# Mutating a nanobody against an Imm33-like domain-containing protein

The target is a bacterial Imm33-like domain-containing protein: MDLKVGISLGVKQGLRPLNGMRVRPESGTSGWYIWAGEVFSDAHDFFVPLHGLHLTDWVPLVIPYLGLPPGSRFLITEEYEDFWNDPALLKI

The starting nanobody, numbered sequentially rather than by an antibody scheme: EVQLVESGGGLVRAGGSLRLSCAASLRTLGSGLLIMGWFRQDPGKEREFVAAILWIPSYTSYPDSVKGRFTISKDNARNAVYLQMNNLKPEDTAVYYCAVRDLRRRNTDEYDYWGQGTQVTVSS

Computed backbone of the complex, before any changes:
Amino acid sequence: MDLKVGISLGVKQGLRPLNGMRVRPESGTSGWYIWAGEVFSDAHDFFVPLHGLHLTDWVPLVIPYLGLPPGSRFLITEEYEDFWNDPALLKI
Amino acid sequence: EVQLVESGGGLVRAGGSLRLSCAASLRTLGSGLLIMGWFRQDPGKEREFVAAILWIPSYTSYPDSVKGRFTISKDNARNAVYLQMNNLKPEDTAVYYCAVRDLRRRNTDEYDYWGQGTQVTVSS
Repeated sequence: MDLKVGISLGVKQGLRPLNGMRVRPESGTSGWYIWAGEVFSDAHDFFVPLHGLHLTDWVPLVIPYLGLPPGSRFLITEEYEDFWNDPALLKI
Repeated sequence: EVQLVESGGGLVRAGGSLRLSCAASLRTLGSGLLIMGWFRQDPGKEREFVAAILWIPSYTSYPDSVKGRFTISKDNARNAVYLQMNNLKPEDTAVYYCAVRDLRRRNTDEYDYWGQGTQVTVSS
């Protein structure tokens, strides 16, 4: 994926579980926002932009899920997988 | 439990402006994984969606009936959202409600918490 994702630093630090949500893409973005661990922050810099092609270096585990359509969410670890559609993400 | 308090309603002439506020009285809903919305309702009619904001990352949505006239915004420090309503028309007269959708809950696209409402009246 050559488009940007929003990603938290906890992902690169190896924290688990990995969370993803996909909103409708805008110019230059995939719509994906990915964070890790049990803490979600509303700090303005909680998500940083990362070109999707760098995800292999940061967190290869998420790559298989990036084809899921807008509205999708996932919660994964190396030993656990859950994904679902969340219509609320399409109504924003 | 989240309590939502709306304020800023009132009487205004057509063409005028109002700014509504909605503050969560407390305890944030899991640090910001949420959508906040504004809805309005006339007596005897169904509730109408007016605006929504995803808290972070910030995304906003409006129906065509208010797009370009109304703007939702947020204040993270106060756990509050605002609805700036410009170029008001008599058909905007309604009770305006603030609501929260907690995205940590699955299997629902319905808003989880609702305020008591604030009256907006637009006179000719």

Every structure and every effect on binding described here is a computational prediction, not a measurement.

## CDR1, CDR2 and the target's aromatic patch

What does I35L/W55Y/P57W do to the starting nanobody?

Prediction: Predicted affinity is much lower. Originally, binder Ile35 rests against target Ala88 and Ile92, Pro57 meets target Tyr33 and Phe47, and Trp55 grazes target Asp42. The variant cannot be placed reliably, so crowding by the new tryptophan is only a guess.

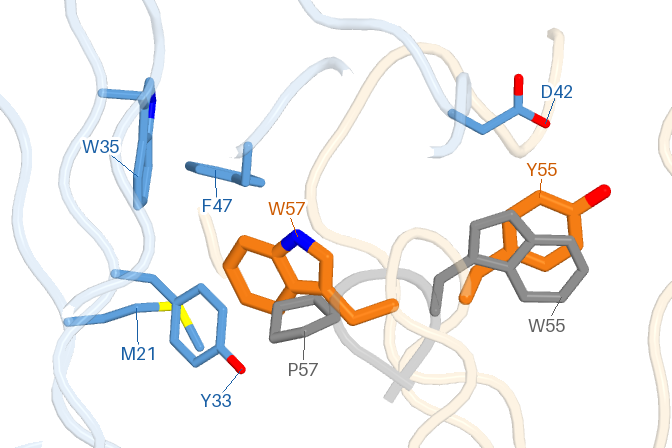
P57W and W55Y near target Tyr33, Asp42 and Phe47, with old side chains gray, new ones orange and target residues blue. Here and below, any dashes link polar atoms that lie close in one sampled model; the text follows the consensus of the predictions, so the two can differ.

How does W55Y/Y59N/T108S compare with the start?

Prediction: It has far lower predicted affinity. Binder Tyr59 lies against target Val23, Glu26 and Tyr33, hydrogen bonding to the last, whereas the shorter Asn59 only brushes Val23 and Tyr33. Lost reach is a plausible cause, since the other two positions made little or no contact.

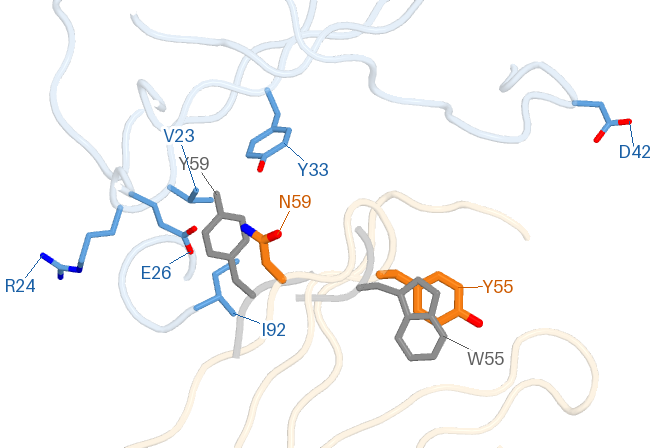
Y59N and W55Y beside target Val23, Glu26, Tyr33 and Asp42.

What follows from G32M/L33Q/R106V?

Prediction: Predicted affinity falls sharply, and no dependable complex emerges. Binder Leu33 had nestled against target Met21, Trp35 and Phe40, which may suit polar glutamine poorly. Valine also cannot reproduce the salt bridge from binder Arg106 to target Asp82.

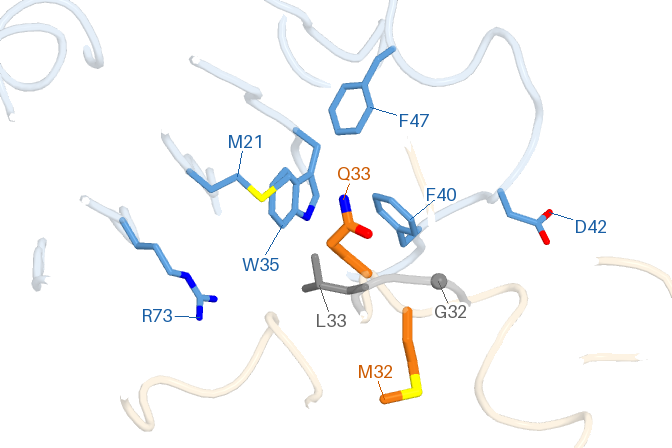
L33Q and G32M near target Met21, Trp35 and Phe40.

What about S31V/L33W/S61M?

Prediction: Much lower affinity is predicted. Tryptophan may be too bulky for the site of binder Leu33, and methionine for the contact of Ser61 with target Ile92, but the variant's placement is too uncertain to tell.

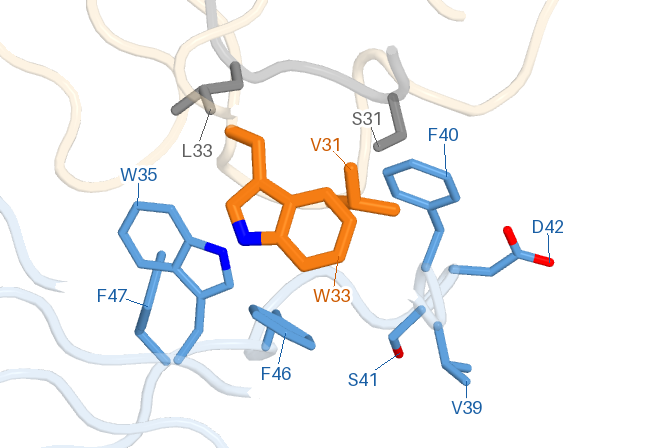
L33W and S31V with target Trp35, Phe40 and Asp42.

How does S31D/I35R/P57M/R106M fare?

Prediction: This variant is far lower in predicted affinity, with no trustworthy pose. It puts a charge where binder Ile35 met nonpolar target Ala88 and Ile92, and removes the charge that paired with target Asp82. Either could contribute.

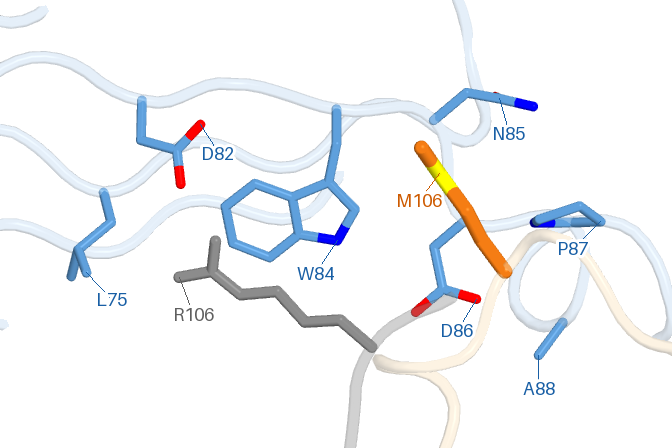
R106M, laid onto the earlier design's pose, near target Asp82 and Trp84.

What happens with G32N/L33Y/P57A/Y59F?

Prediction: Predicted affinity drops steeply, and the new contacts are unresolved. Binder Phe59 lacks the hydroxyl that Tyr59 could offer target Tyr33, while Ala57 presents less surface than proline to target Tyr33 and Phe47. The CDR1 mutations may matter as much.

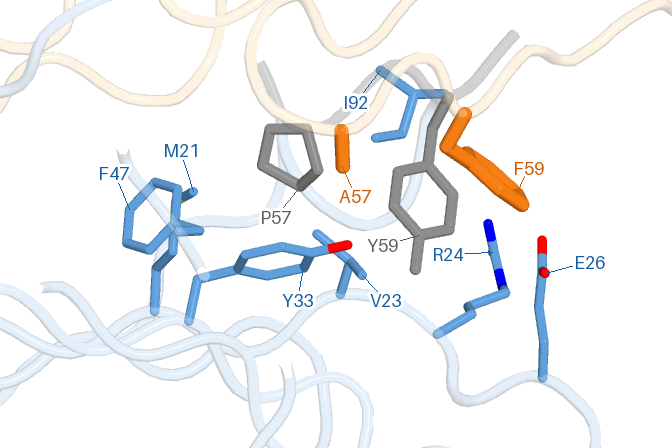
Y59F and P57A beside target Glu26, Tyr33 and Phe47.

Does L33V/I56M/R106K shift the outcome?

Prediction: Predicted affinity is lower. Binder Val33 trades target Phe40 for Phe47, and Met56 trades target Asp42 and Phe47 for Phe46. Binder Lys106 keeps arginine's contacts with target Asp82 and Trp84, so the rearranged hydrophobic packing seems the likelier cost.

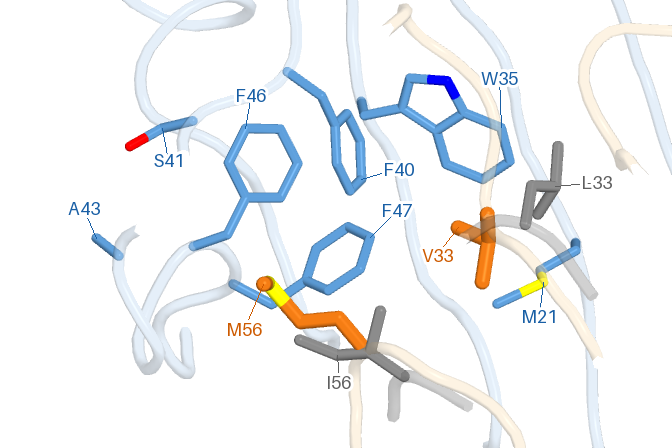
I56M and L33V among target Trp35, Phe40, Phe46 and Phe47.

## CDR3 and its charged partners

Which way does S31P/L103V/D109S move the design?

Prediction: Toward lower predicted affinity. Binder Pro31 gains contact with target Asp42, and Val103 keeps the backbone hydrogen bond to target Arg73. However, Ser109 loses the salt bridge to target Lys91, and binder Arg101 now sits near the similarly charged Arg73, suggesting an electrostatic penalty.

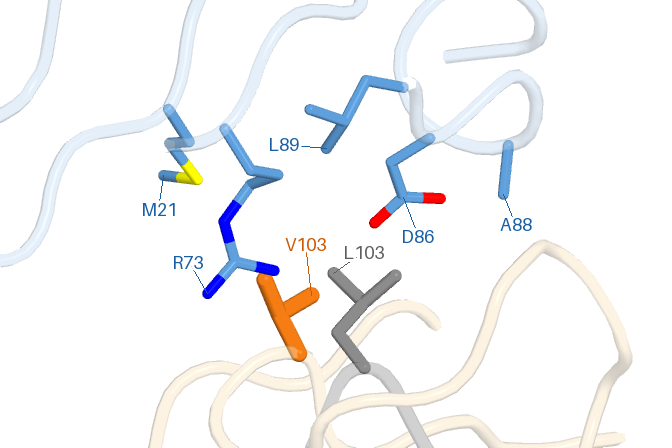
L103V near target Arg73, Asp86 and Leu89.

What is the effect of L33Y/R101K/R106E?

Prediction: Affinity is predicted to be much lower, and the binding geometry is uncertain. Binder Lys101 retains the charge that paired with target Asp86, but Glu106 could repel target Asp82. Tyrosine may also fit poorly in place of binder Leu33.

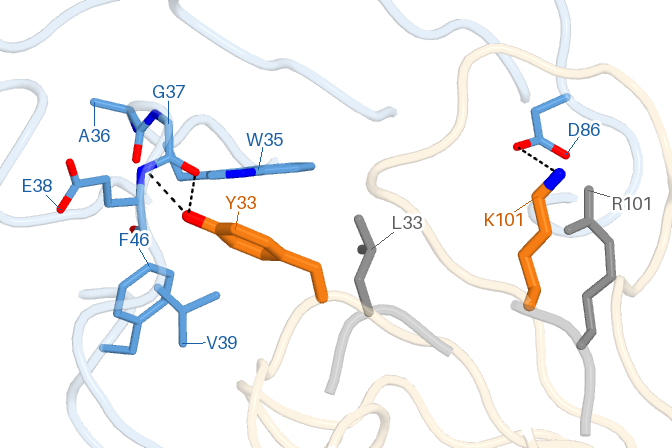
L33Y and R101K with target Trp35, Phe46 and Asp86.

And L33P/P57K/L103I/R106P?

Prediction: Predicted affinity is far lower, without a reliable structure to explain it. All four original residues contacted the target. Proline restricts the backbone, so adding two and removing another may reshape all three binding loops.

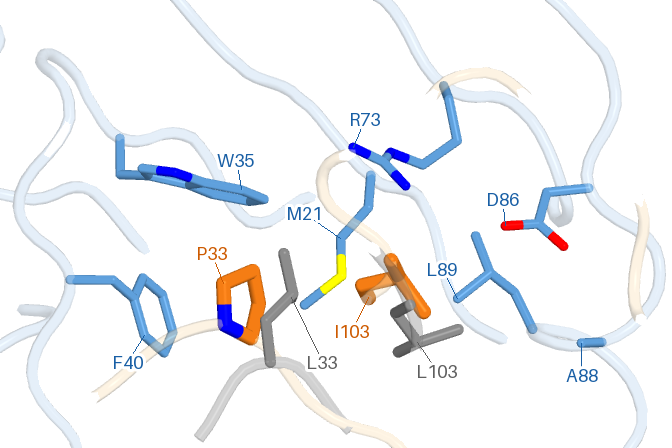
L103I and L33P near target Trp35, Phe40 and Arg73.

## CDR2 and the surface from target Glu26 to Ile92

What does G30N/I56V/Y59K/N107G bring?

Prediction: Predicted affinity is higher, and this variant replaces the start as the working design. Binder Lys59 keeps tyrosine's contacts with target Val23 and Tyr33, including a hydrogen bond, and adds a salt bridge to target Glu26. Binder Val56 preserves isoleucine's contacts, while Asn30 and Gly107 make no lasting ones. The new charge pair is the likeliest contributor, though it is not tested alone.

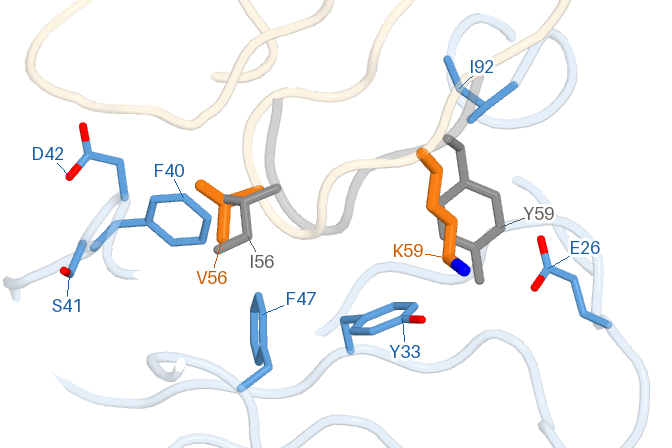
I56V and Y59K beside target Glu26, Tyr33, Phe40 and Phe47.

With those mutations carried forward, how does L33F/A52P/L54I fare?

Prediction: Much lower predicted affinity results, with no well-defined complex. Binder Leu33 had contacted target Trp35 and Phe40, and Leu54 target Ile92. Different side-chain shapes could disturb both sites, or Pro52 could distort the start of CDR2.

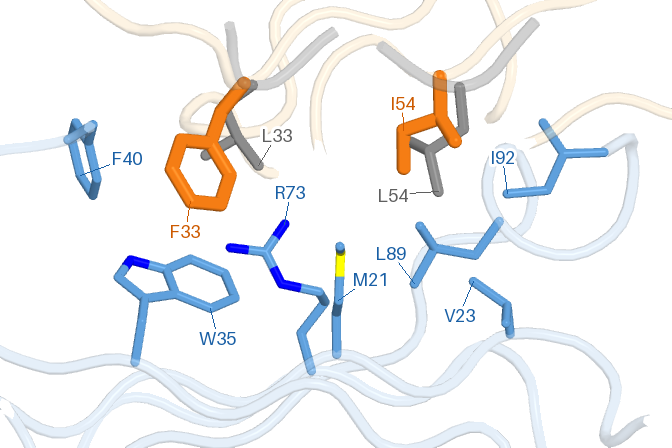
L33F and L54I near target Trp35, Phe40 and Ile92.

What comes of G32T/L33M/V56L/P57T?

Prediction: Predicted affinity is far below that of the working design. Binder Met33 and Leu56 both lose target Phe40, Thr57 loses target Phe47, and Lys59 lets go of target Tyr33. New contacts, including Leu56 with target Met21 and Trp35, apparently do not compensate.

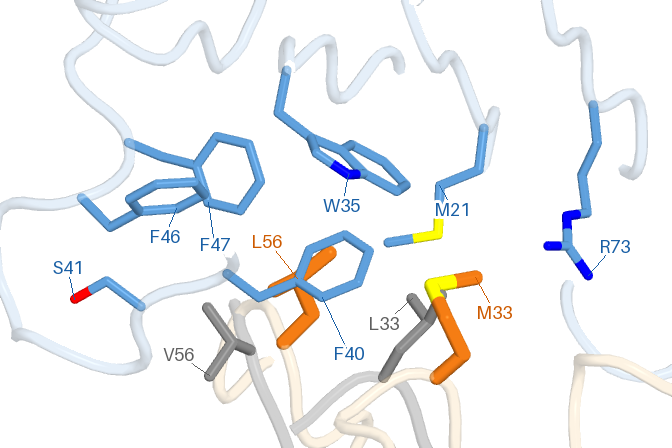
V56L and L33M among target Met21, Trp35, Phe40 and Phe47.

How does the working design respond to L54F/T108Q/D109E?

Prediction: Its predicted affinity becomes much lower. Binder Phe54 adds target Met21, Val23 and Leu89 to its Ile92 contact, but Glu109 loses the salt bridge to target Lys91, and Lys59 its hydrogen bond to target Tyr33. These mixed changes do not clearly explain so large a drop.

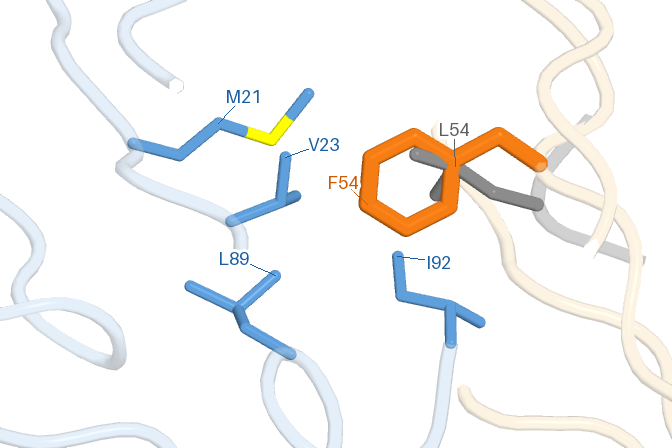
L54F with target Met21, Val23, Leu89 and Ile92.

## Hydrophobic contacts across the loops

What does S31L/G32F/L103Y do?

Prediction: It lowers predicted affinity. Binder Phe32 reaches target Trp35, Phe40, Phe46 and Phe47, yet binder Leu33 and Val56 lose Phe40, so the new ring may displace existing packing. Binder Tyr103 keeps the backbone bond to target Arg73 but gives up target Leu89.

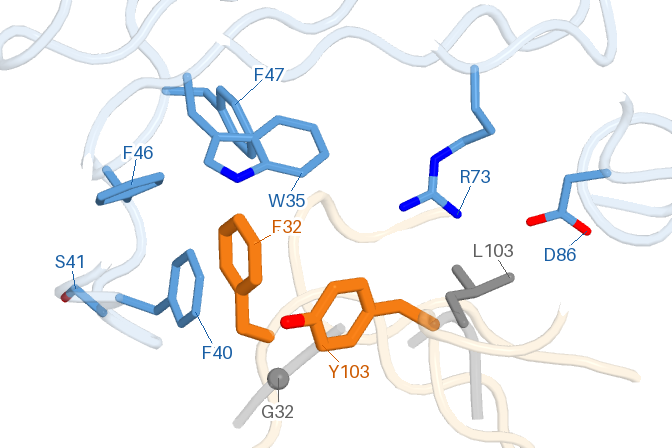
G32F and L103Y near target Trp35, Phe40, Phe47 and Arg73.

What if the mutations are I35L/L54I/S61T?

Prediction: Predicted affinity is much lower, and the nanobody finds no convincing position. Binder Ile35, Leu54 and Ser61 all touched target Ile92. The mutations change shape more than chemistry, which suggests a tight fit around that residue.

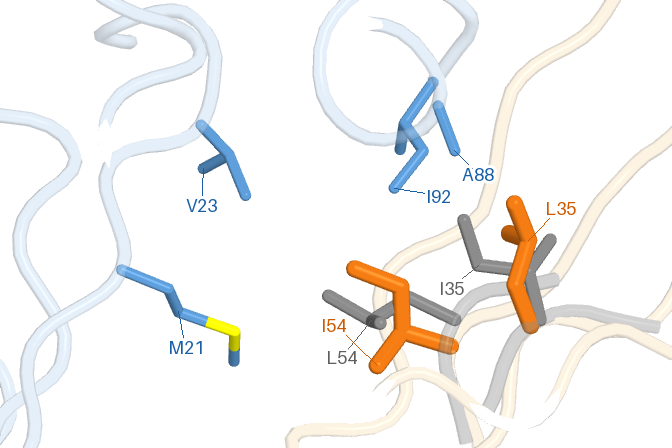
I35L and L54I beside target Ala88 and Ile92.

Where does L33N/L54F/R101L/L103F lead?

Prediction: To far lower predicted affinity, with the new contacts undetermined. Leucine cannot replace the salt bridge from binder Arg101 to target Asp86, and small, polar Asn33 probably suits target Trp35 and Phe40 poorly.

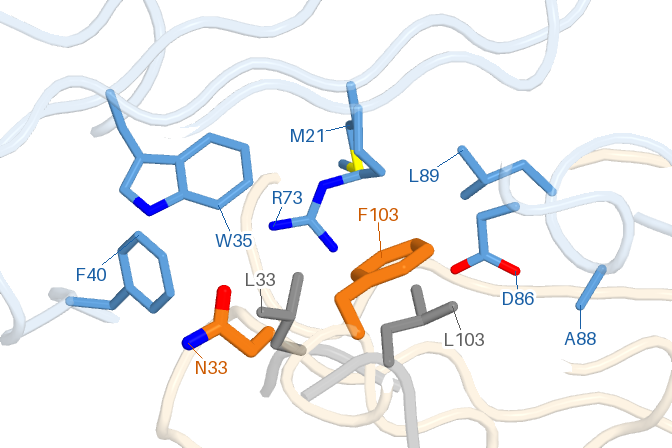
L103F and L33N with target Trp35, Phe40, Arg73 and Leu89.

## CDR3 and the target's C-terminal stretch

How does L103Y/R106I/D109W compare with the working design?

Prediction: Predicted affinity is sharply lower. No pose can be trusted, but replacing binder Arg106 and Asp109 removes the partners of target Asp82 and Lys91. Losing both salt bridges at once could account for it.

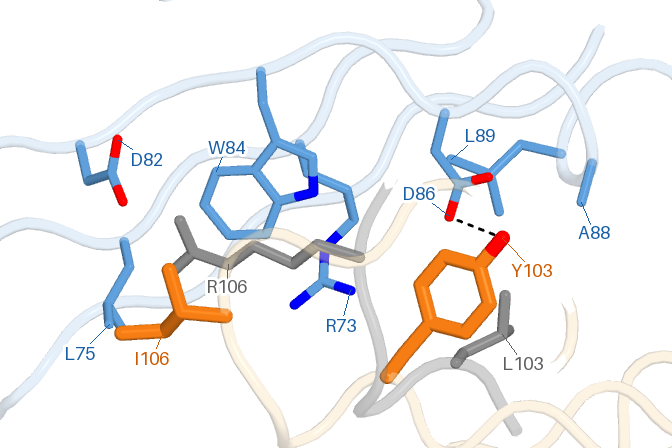
L103Y and R106I near target Arg73, Asp82 and Trp84.

What happens with L34F/R101K/D109E?

Prediction: Predicted affinity is much higher, and all three mutations join the working design. Binder Lys101 keeps the salt bridge to target Asp86, while neither Phe34 nor Glu109 holds a persistent contact. Elsewhere, binder Ile35, Phe49 and Leu54 gain target Leu89, Lys91 and Met21 respectively, although Lys59 loses its hydrogen bond to target Tyr33.

Phe34 may reseat the loops indirectly, but no variant isolates it. R101K and D109E each appeared earlier in variants with much lower predicted affinity, so a combination's result need not apply to each of its mutations.

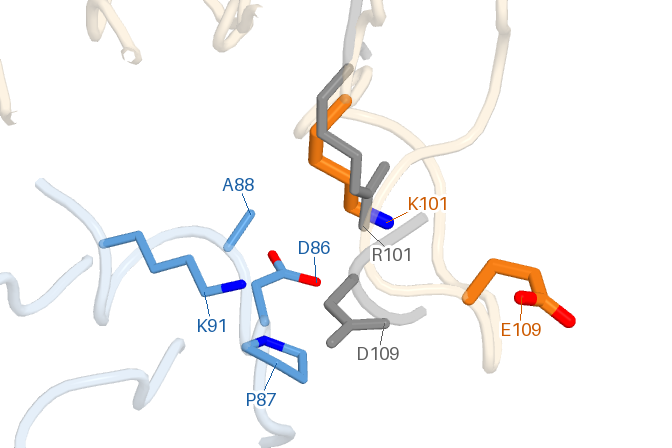
R101K and D109E beside target Asp86, Ala88 and Lys91.

## What the target wants from a binder

The best design overall carries G30N/L34F/I56V/Y59K/R101K/N107G/D109E and has much higher predicted affinity than the start: EVQLVESGGGLVRAGGSLRLSCAASLRTLNSGLFIMGWFRQDPGKEREFVAAILWVPSKTSYPDSVKGRFTISKDNARNAVYLQMNNLKPEDTAVYYCAVKDLRRRGTEEYDYWGQGTQVTVSS

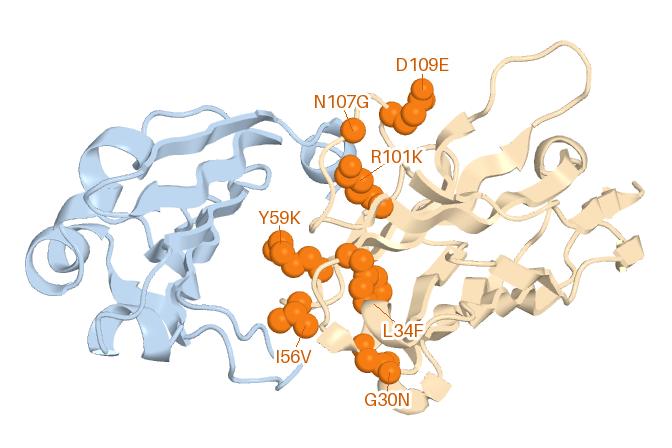
The whole final complex, with the target pale blue, the binder pale orange and side chains that differ from the start as orange spheres.

The predictions favor modestly sized hydrophobic side chains against the target's aromatic patch: binder Leu33 on target Trp35 and Phe40, Val56 on target Phe40, Phe46 and Phe47, and Pro57 on target Tyr33 and Phe47. Around target Ile92, they favor keeping binder Ile35, Leu54 and Ser61.

They also favor long, positive side chains facing the target's acids, with binder Lys59, Lys101 and Arg106 pairing with target Glu26, Asp86 and Asp82 respectively. In the final design, binder Glu110 pairs with target Lys91, and the backbone of binder Leu103 hydrogen bonds to target Arg73.

The predictions argue against replacing binder Leu33 or Pro57, reshaping the residues around target Ile92, and removing the positive charges of CDR3. Extra aromatic bulk can add contacts without raising predicted affinity. Because every variant combines mutations, each of these single-position preferences remains an inference.